# Tuning a minibinder against a Pseudolabrys DUF1311 protein

The target is a DUF1311 domain-containing protein from Pseudolabrys, possibly just one domain of it. Its site is largely helical, with methionines and aromatic rings lying between charged residues and short loops.

Target sequence: MGYALMRALLVALAVATFAAGPWPAEAAQPSKFAAKDSAEIQDCIKSKPGKEEACIGIVSEPCLNRDETKSTADMNACVDRELAVWDDILNETFRRLRDKLDAQQKEKLRDMQRAWIVSKEKTCAFYWDYFQGTMASPMAASCVNRETARRALFLLGFLVDADSSK

Starting 90-residue binder: NKIEKMSAEERMNLKIHLIMIKKYMLANPGADKKTRENILKVLKYLFTQAGDEEMAELAEESYGYVDDDKIFDKLAEIFLKAIDELKALL

Structure prediction before any mutation:
């Protein structure tokens, strides 16, 4: 009895809470999610100067809300769609920032990023040790996405400043 | 007003995890005691991180119901209240 009522309420709330904005007017082909996802996050970043962290989750959240997303593997796939975009942004931003730096600055940038990679891996893996349930998997995946997105935006801040310097 | 003090990113992160937990519960209707406890542990963690002491306490108190069908009423209460608190999200 209580389960059936809980289930009905949760289904109803999902409909009311997540009116997903329309996908872009241009046709999104199933095999081209990466290009569409990248455009969506890049446009969000451009539209929110100083508040770019608000763009984290805008690909994964609608994907998680789909009726087809049921298993933790499905949840991981949704998060990994977004992570692919932030990873690309991070790598491109790192490369462009590095190209604006002198040799000592390049060394420090690489040192910082190596340390961050280790920290991210250990931080996100701790979800497995602490929660020890099936939900640890998508929580750890979400951790990796957040860490990667925040690091990409952190480096982007330096790149934007470097591009505006006279 | 703890959730209201959260950044847009923090509110989206909480929303994402609540969606994940909801989807997990709907996919696992016969979840055993250990699984119910794990769900409550995650919920308590999320609300603690959000600075939402009342919701964290509600999750903690719900451990008393993990062997009882009333657990489903408690989980529904948690989600309804959390959604009300998150209504200002994008």
């Amino acid at each position: 009895m209580g389960y059936a009522l809980m289930r009905a309420l949760l289904v109803a709330l999902a409909v009311a809470t997540f009116a997903a904005g329309p996908w872009p007017a241009e046709a999104a082909q199933p095999s081209k999610f990466a290009a569409k996802d990248s455009a969506e996050i890049q446009d969000c970043i451009k539209s929110k100067p100083g508040k770019e962290e608000a763009c984290i989750g805008i690909v994964s959240e609608p994907c998680l809300n789909r009726d087809e997303t049921k298993s933790t593997a499905d949840m991981n796939a949704c998060v990994d769609r977004e992570l692919a975009v932030w990873d690309d942004i991070l790598n491109e931003t790192f490369r462009r920032l590095r190209d604006k730096l002198d040799a000592q600055q390049k060394e420090k940038l690489r040192d910082m990023q190596r340390a961050w990679i280790v920290s991210k891996e250990k931080t996100c893996a701790f979800y497995w040790d602490y929660f020890q349930g099936t939900m640890a998997s998508p929580m750890a995946a979400s951790c990796v996405n957040r860490e990667t997105a925040r690091r990409a935006l952190f480096l982007l801040g330096f790149l934007v400043d470097a591009d505006s310097s006279k | 007003n703890k959730i209201e003090k959260m950044s847009a990113e923090e509110r989206m992160n909480l929303k994402i995890h609540l969606i994940m937990i909801k989807k997990y519960m709907l996919a696992n209707p016969g979840a055993d005691k250990k699984t119910r406890e794990n769900i409550l542990k995650v919920l308590k963690y999320l609300f603690t991180q959000a600075g939402d002491e009342e919701m964290a306490e509600l999750a903690e108190e719900s451990y008393g119901y993990v062997d009882d069908d009333k657990i489903f009423d408690k989980l529904a209460e948690i989600f309804l209240k959390a959604i009300d608190e998150l209504k200002a999200l994008l």

All structures and binding effects here are computed, and none has been tested by experiment. Each trial makes replacements in the binder and compares the result with the best design so far, called the reference.

## Trial 1: F72Y

Q: Binder F72, in helix 4, rests against target Y3 and M6. What does adding a hydroxyl do?

A: Predicted binding is essentially unchanged, and the start remains the reference. The tyrosine has no stable target contact, suggesting that the original packing contributes little.

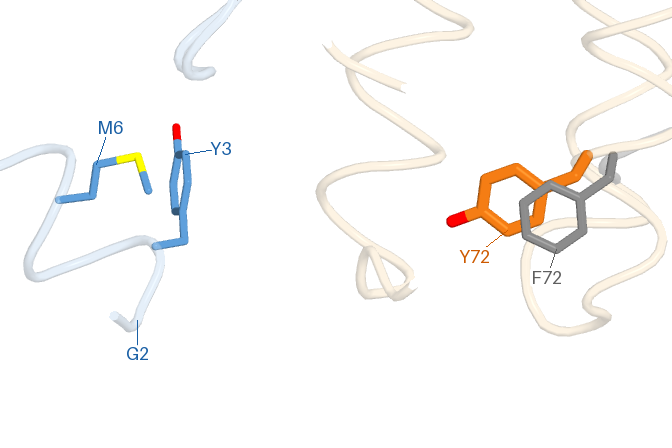
F72Y near target Y3 and M6, with the old side chain gray, the new one orange and target residues blue. Only one of the repeated predictions is pictured each time, with dashes for its possible hydrogen bonds; only those that persist from model to model count as bonds in the text.

## Trial 2: K23Y

Q: Binder K23, in helix 1, lies against target N65 and hydrogen-bonds to the backbone of target R66 and T69. Can tyrosine stand in?

A: The replacement is predicted to impair binding severely and is dropped. No reliable pose emerges. A rigid ring probably cannot reach the loop's backbone oxygens as lysine's flexible, amine-tipped chain does.

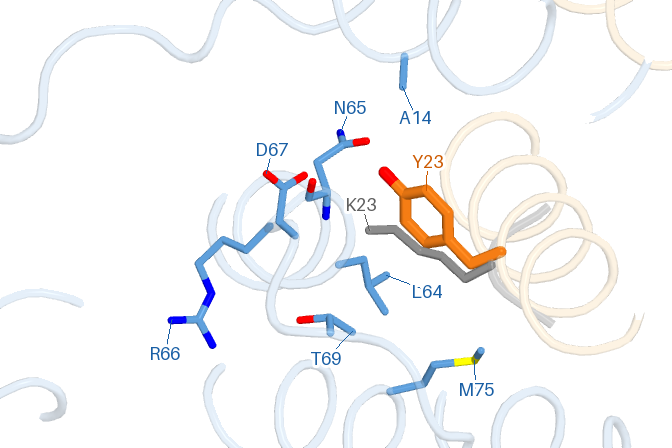
K23Y laid onto the earlier pose, beside target N65, R66 and T69.

## Trial 3: K23H, M25L, F79Y

Q: Binder K23 holds the target loop, binder M25 grazes target M6 and L10, and binder F79 meets target L10. How do histidine, leucine and tyrosine fare?

A: By the model, this variant is far less likely to bind, so the reference stays. The histidine bonds to the backbone of target L64 and T69 but misses R66, while the other two make no lasting contact. Losing lysine's reach and charge may be responsible, though it is not isolated here.

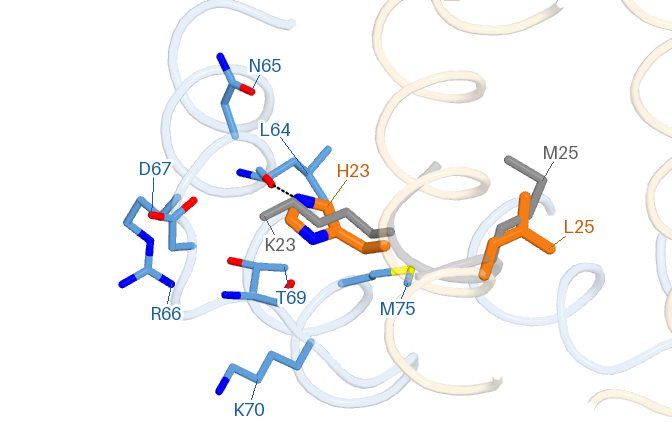
K23H and M25L, with target L64, R66 and T69.

## Trial 4: E9F, H17L, I83R

Q: Binder E9 touches target E53 and I56 and forms salt bridges with target R146 and R150. Binder H17 meets target M139, and binder I83 meets target L13. What follows from replacing all three?

A: The set is predicted to impair binding and is discarded. The phenylalanine covers the same neighbors without salt bridges, the leucine still meets target M139, and the arginine has no steady partner. Leaving the target arginines without a polar partner is one possible cost.

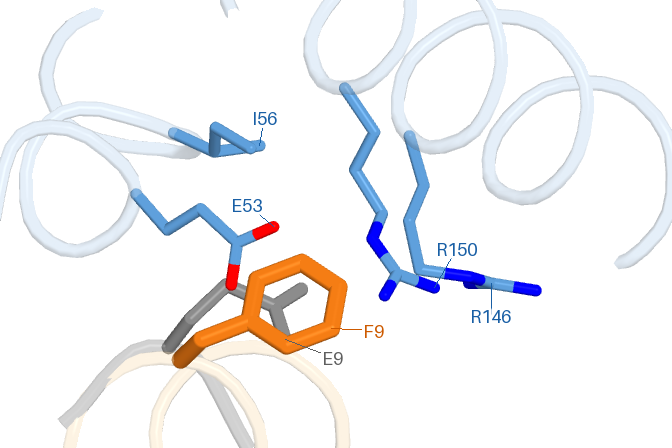
E9F among target E53, I56, R146 and R150.

## Trial 5: H17R, I19L, A27D

Q: In helix 1, binder H17 touches target M139, binder I19 touches target F18, E61, L64 and N65, and binder A27 brushes target K70. What do two charges and a reshaped hydrophobic side chain do?

A: Binding becomes much less likely, by the model, and the set is dropped. Without a dependable pose, the cause is unclear. Arginine may suit the nonpolar methionine poorly.

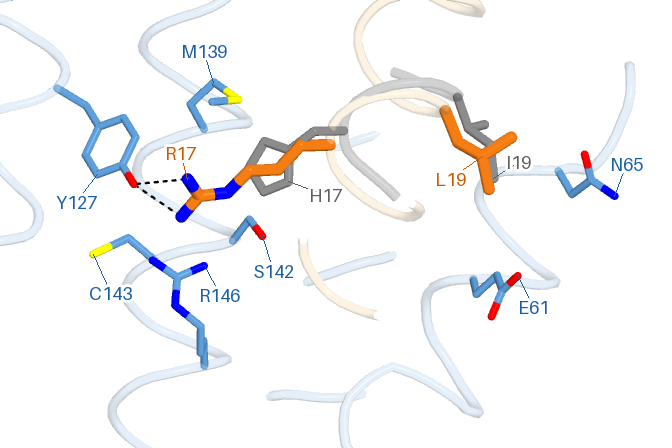
H17R and I19L, with target E61, N65 and M139.

## Trial 6: A8R, K22Q, M25S

Q: Binder A8 just reaches target A54, binder K22 leans on target L10, and binder M25 grazes target M6 and L10. How does this polar trio compare?

A: The model finds no real difference, and the reference stands. The arginine packs on target A54, near the like-charged K48, while the glutamine and serine make no steady contact. These positions appear peripheral.

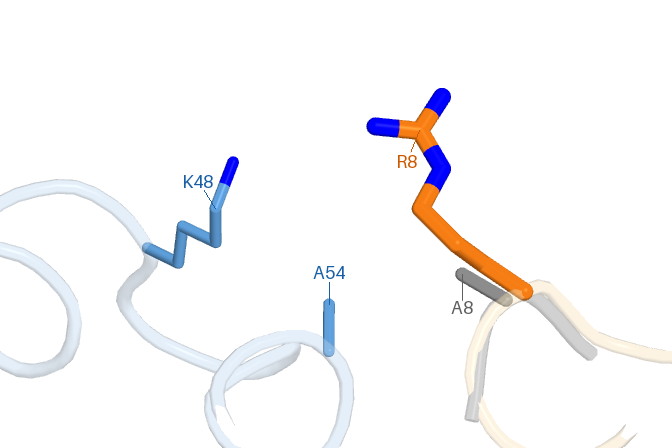
A8R beside target K48 and A54.

## Trial 7: L80M

Q: Binder L80, in helix 4, sits against target L13. Does a more flexible side chain matter?

A: Predicted binding holds level, and the replacement is not kept. The methionine has no stable target partner, again suggesting that helix 4 adds little to the interface.

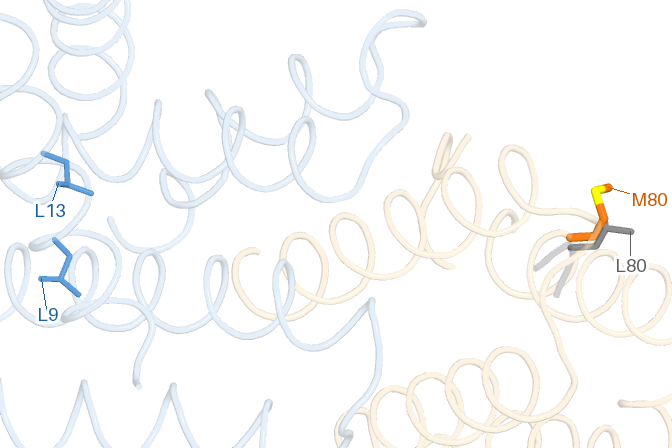
L80M near target L9 and L13.

## Trial 8: N13R

Q: Binder N13, in helix 1, packs against target R146. What happens with arginine here?

A: It is predicted to impair binding and is set aside. The new side chain hydrogen-bonds to target Y127 but brings positive charge close to R146, and binder E9 loses its salt bridge to target R150. Repulsion plausibly outweighs the added bond.

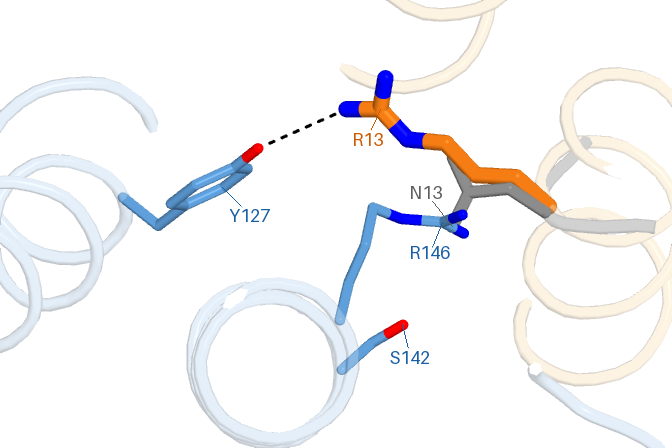
N13R with target Y127, S142 and R146.

## Trial 9: K15E

Q: Binder K15, in helix 1, touches target F18 and forms a salt bridge with target E61. What does reversing its charge do?

A: The replacement is predicted to improve binding, and this design becomes the reference. The glutamate sits near the like-charged E61, so its own contacts do not explain the gain. Changes elsewhere may help: binder N13 hydrogen-bonds to target R146, binder M12 meets target G57, and binder I21 meets target M135.

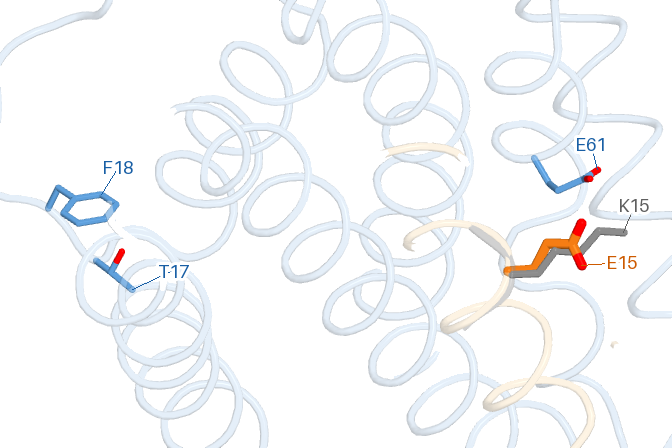
K15E near target F18 and E61.

## Trial 10: A8G, E9K, K41I

Q: Binder A8 touches target A54, and binder E9 pairs with target R150. In helix 2, binder K41 lies on target Y130 and F131 and bonds to the Y130 backbone. How do glycine, lysine and isoleucine fare?

A: This variant is far less likely to bind, by the model, and is dropped. The new lysine pairs with target E53 but sits near the positive R150. The isoleucine loses the backbone bond and most packing, and glycine tends to destabilize helices. Any of these could contribute.

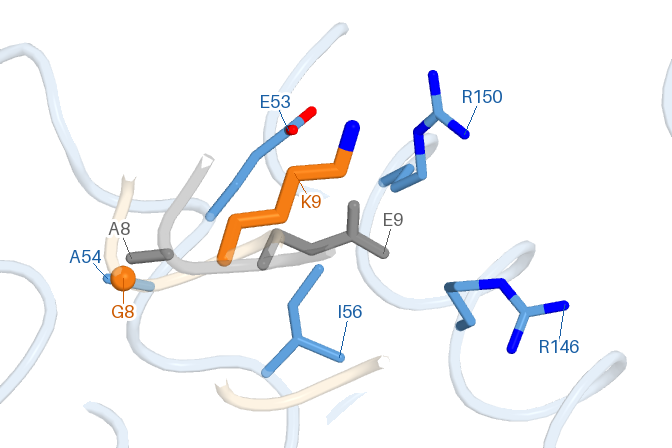
E9K and A8G, with target E53, A54 and R150.

## Trial 11: I19R, K34M, V42A

Q: Binder I19 contacts target E61, L64 and N65, binder V42 contacts target F131 and M139, and binder K34 has no regular partner. What do these replacements yield?

A: They are predicted to impair binding greatly, leaving the reference in place. The arginine gains a salt bridge to target E61 and a hydrogen bond to N65 but leaves L64. The alanine no longer reaches target M139, and the methionine has no steady contact. The polar gains probably fail to repay the lost hydrophobic packing.

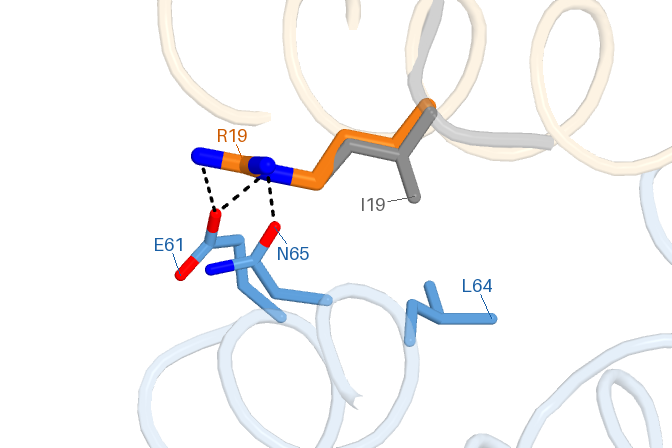
I19R beside target E61, L64 and N65.

## Trial 12: G64K

Q: Binder G64, in helix 3, has no steady target contact. Does lysine change anything?

A: Predicted binding is about the same, so the reference is retained. The lysine also finds no partner, presumably because it lies away from the interface.

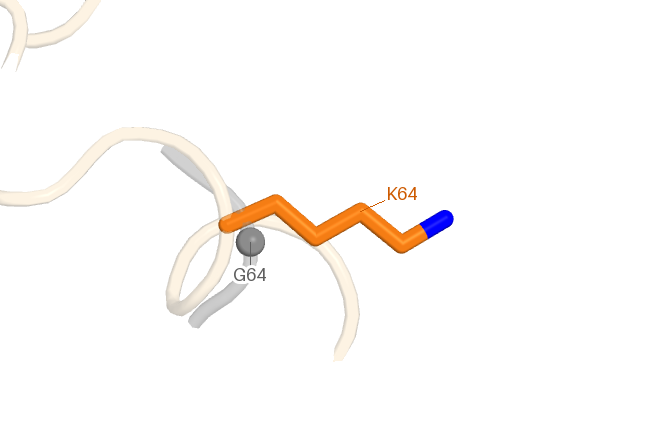
G64K, with no target residue close enough to draw.

## Trial 13: E15K, H17L, N38H

Q: Binder E15 sits near target E61, binder H17 touches target M139, and binder N38, in helix 2, touches target G133. What comes of restoring lysine and adding leucine and histidine?

A: By the model, this design is more likely to bind, and it becomes the reference. The lysine packs on target E61 and the leucine on M139. The histidine hydrogen-bonds to the backbone of target F131, T134 and M135 and packs on F131, G133 and M135. That closer fit is an appealing explanation, but no replacement can be credited alone.

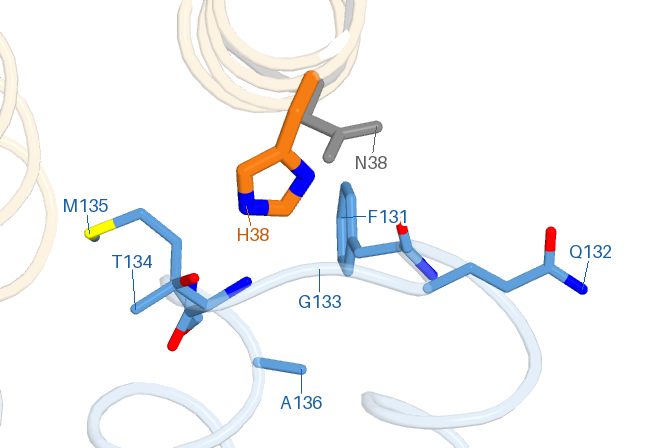
N38H with target F131, G133, T134 and M135.

## Trial 14: I21Y

Q: Binder I21, in helix 1, rests on target M135. What does a larger ring do?

A: Tyrosine is predicted to impair binding sharply and is not kept. It reaches target M139 too, but binder Y24 loses target T72 and T134, and binder H38 loses its bond to target T134. The extra bulk likely displaces its neighbors.

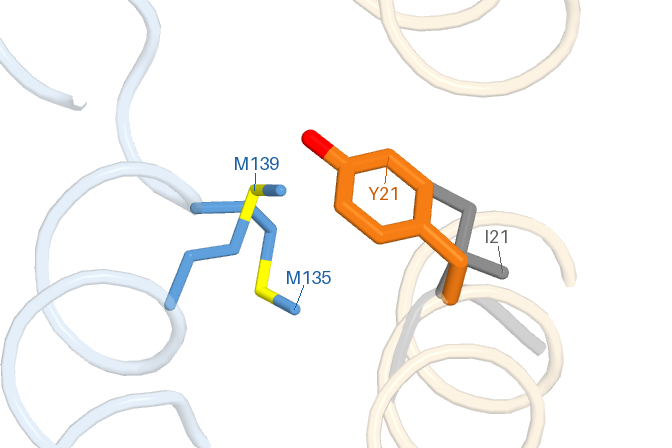
I21Y against target M135 and M139.

## Trial 15: M20F, Y45I, K87S

Q: Binder M20 sits among target L64, M75 and P138, binder Y45 covers target F131 and M139, and binder K87 skims target N65. How does this set compare?

A: The variant is less likely to bind, by the model, and is discarded. The phenylalanine additionally reaches target V79, M139 and S142, the isoleucine trades M139 for Y130, and the serine has no steady contact. Binder K23 and Y24 lose some packing, so the ring may be nudging helix 1, although its effect is not isolated.

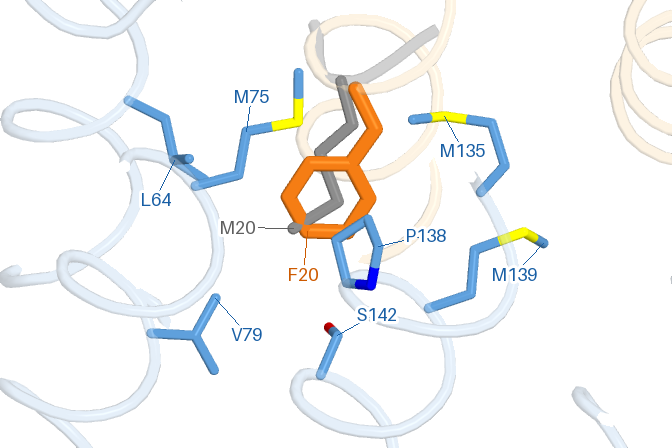
M20F among target L64, M75, V79, P138, M139 and S142.

## Trial 16: L17M

Q: Binder L17 lies against target M139. Is methionine an equivalent?

A: The replacement is predicted to impair binding heavily, so leucine stays. Methionine still touches M139, but binder I21 and V42 lose target M135, and binder K23 loses a backbone bond to target L64. Leucine's compact shape may support the surrounding packing, though the contacts only partly explain so large a drop.

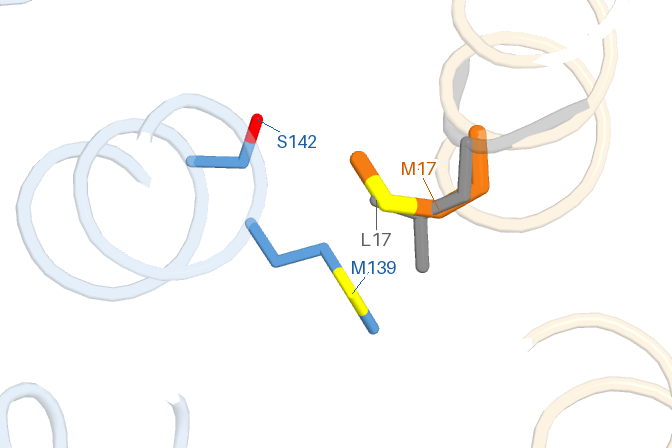
L17M near target M139 and S142.

## Trial 17: E9Q

Q: Binder E9 packs on target E53 and I56 and forms salt bridges with target R146 and R150. What if its charge is removed?

A: Predicted binding hardly moves, and the reference is unchanged. Glutamine keeps the packing and hydrogen-bonds to target R150, suggesting that a neutral polar partner is enough.

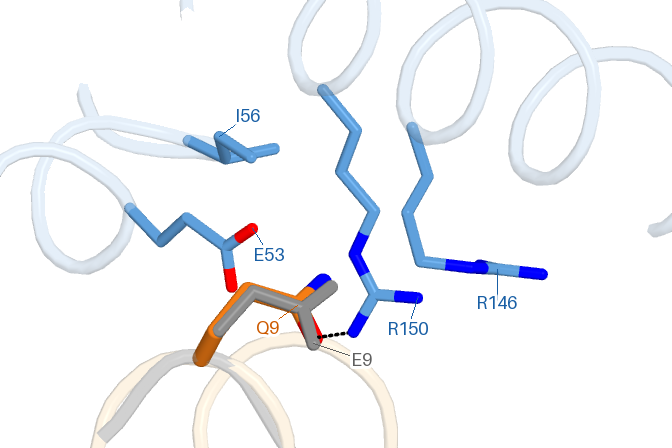
E9Q with target E53, I56, R146 and R150.

## Trial 18: N13P, L17M, K23F

Q: Binder N13 bonds to target R146, binder L17 meets target M139, and binder K23 bonds to the backbone of target L64, R66 and T69. How do proline, methionine and phenylalanine fare?

A: Binding is far less likely, by the model, and the set is dropped. No trustworthy pose is found. Proline may disrupt helix 1, phenylalanine cannot supply lysine's hydrogen bonds, and L17M already fares poorly alone.

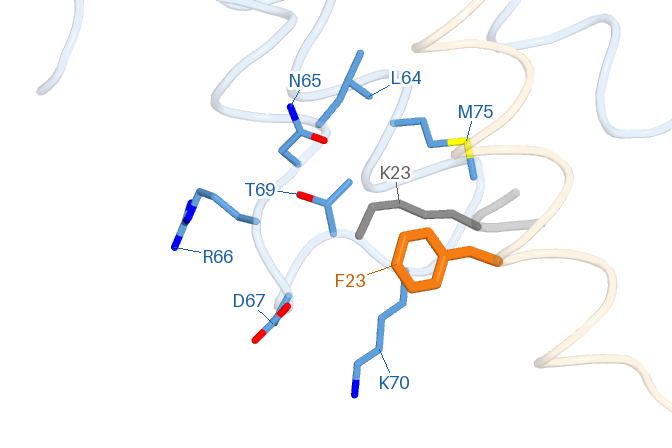
K23F laid onto the earlier pose, beside target L64, R66 and T69.

## The resulting design

The best design comes from trial 13. It differs from the start only by H17L and N38H, since position 15 returns to lysine. It is predicted to bind far better than the start, with a confidently modeled interface.

Final sequence: NKIEKMSAEERMNLKILLIMIKKYMLANPGADKKTREHILKVLKYLFTQAGDEEMAELAEESYGYVDDDKIFDKLAEIFLKAIDELKALL

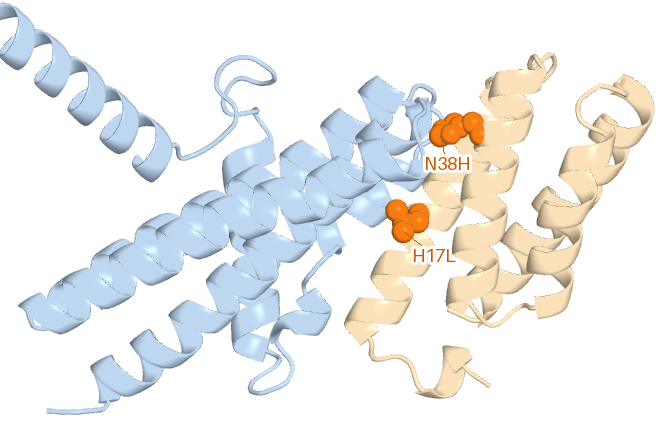
The final complex, with the target pale blue, the binder pale orange and side chains that differ from the start as orange spheres.

## What this target wants

The predictions favor an interface carried by binder helices 1 and 2. Binder I16, I19 and M20 cover target L64, while binder L17, I21, Y24, V42 and Y45 pack around target F131, M135 and M139. Hydrophobic shape matters here, with leucine preferred to methionine at position 17 and isoleucine to tyrosine at 21.

Around this core, the predictions favor side chains that hydrogen-bond to the target's backbone: lysine at binder positions 23 and 41 and, on less direct evidence, histidine at 38. Facing target R146 and R150, they favor glutamate or glutamine at binder position 9 and asparagine at 13. Binder position 15 accepts either charge, and the single replacements in helices 3 and 4 make little difference.

The predictions argue against rings at binder position 23, positive charge beside the target's arginines, and added bulk or polar contacts that come at the expense of existing packing.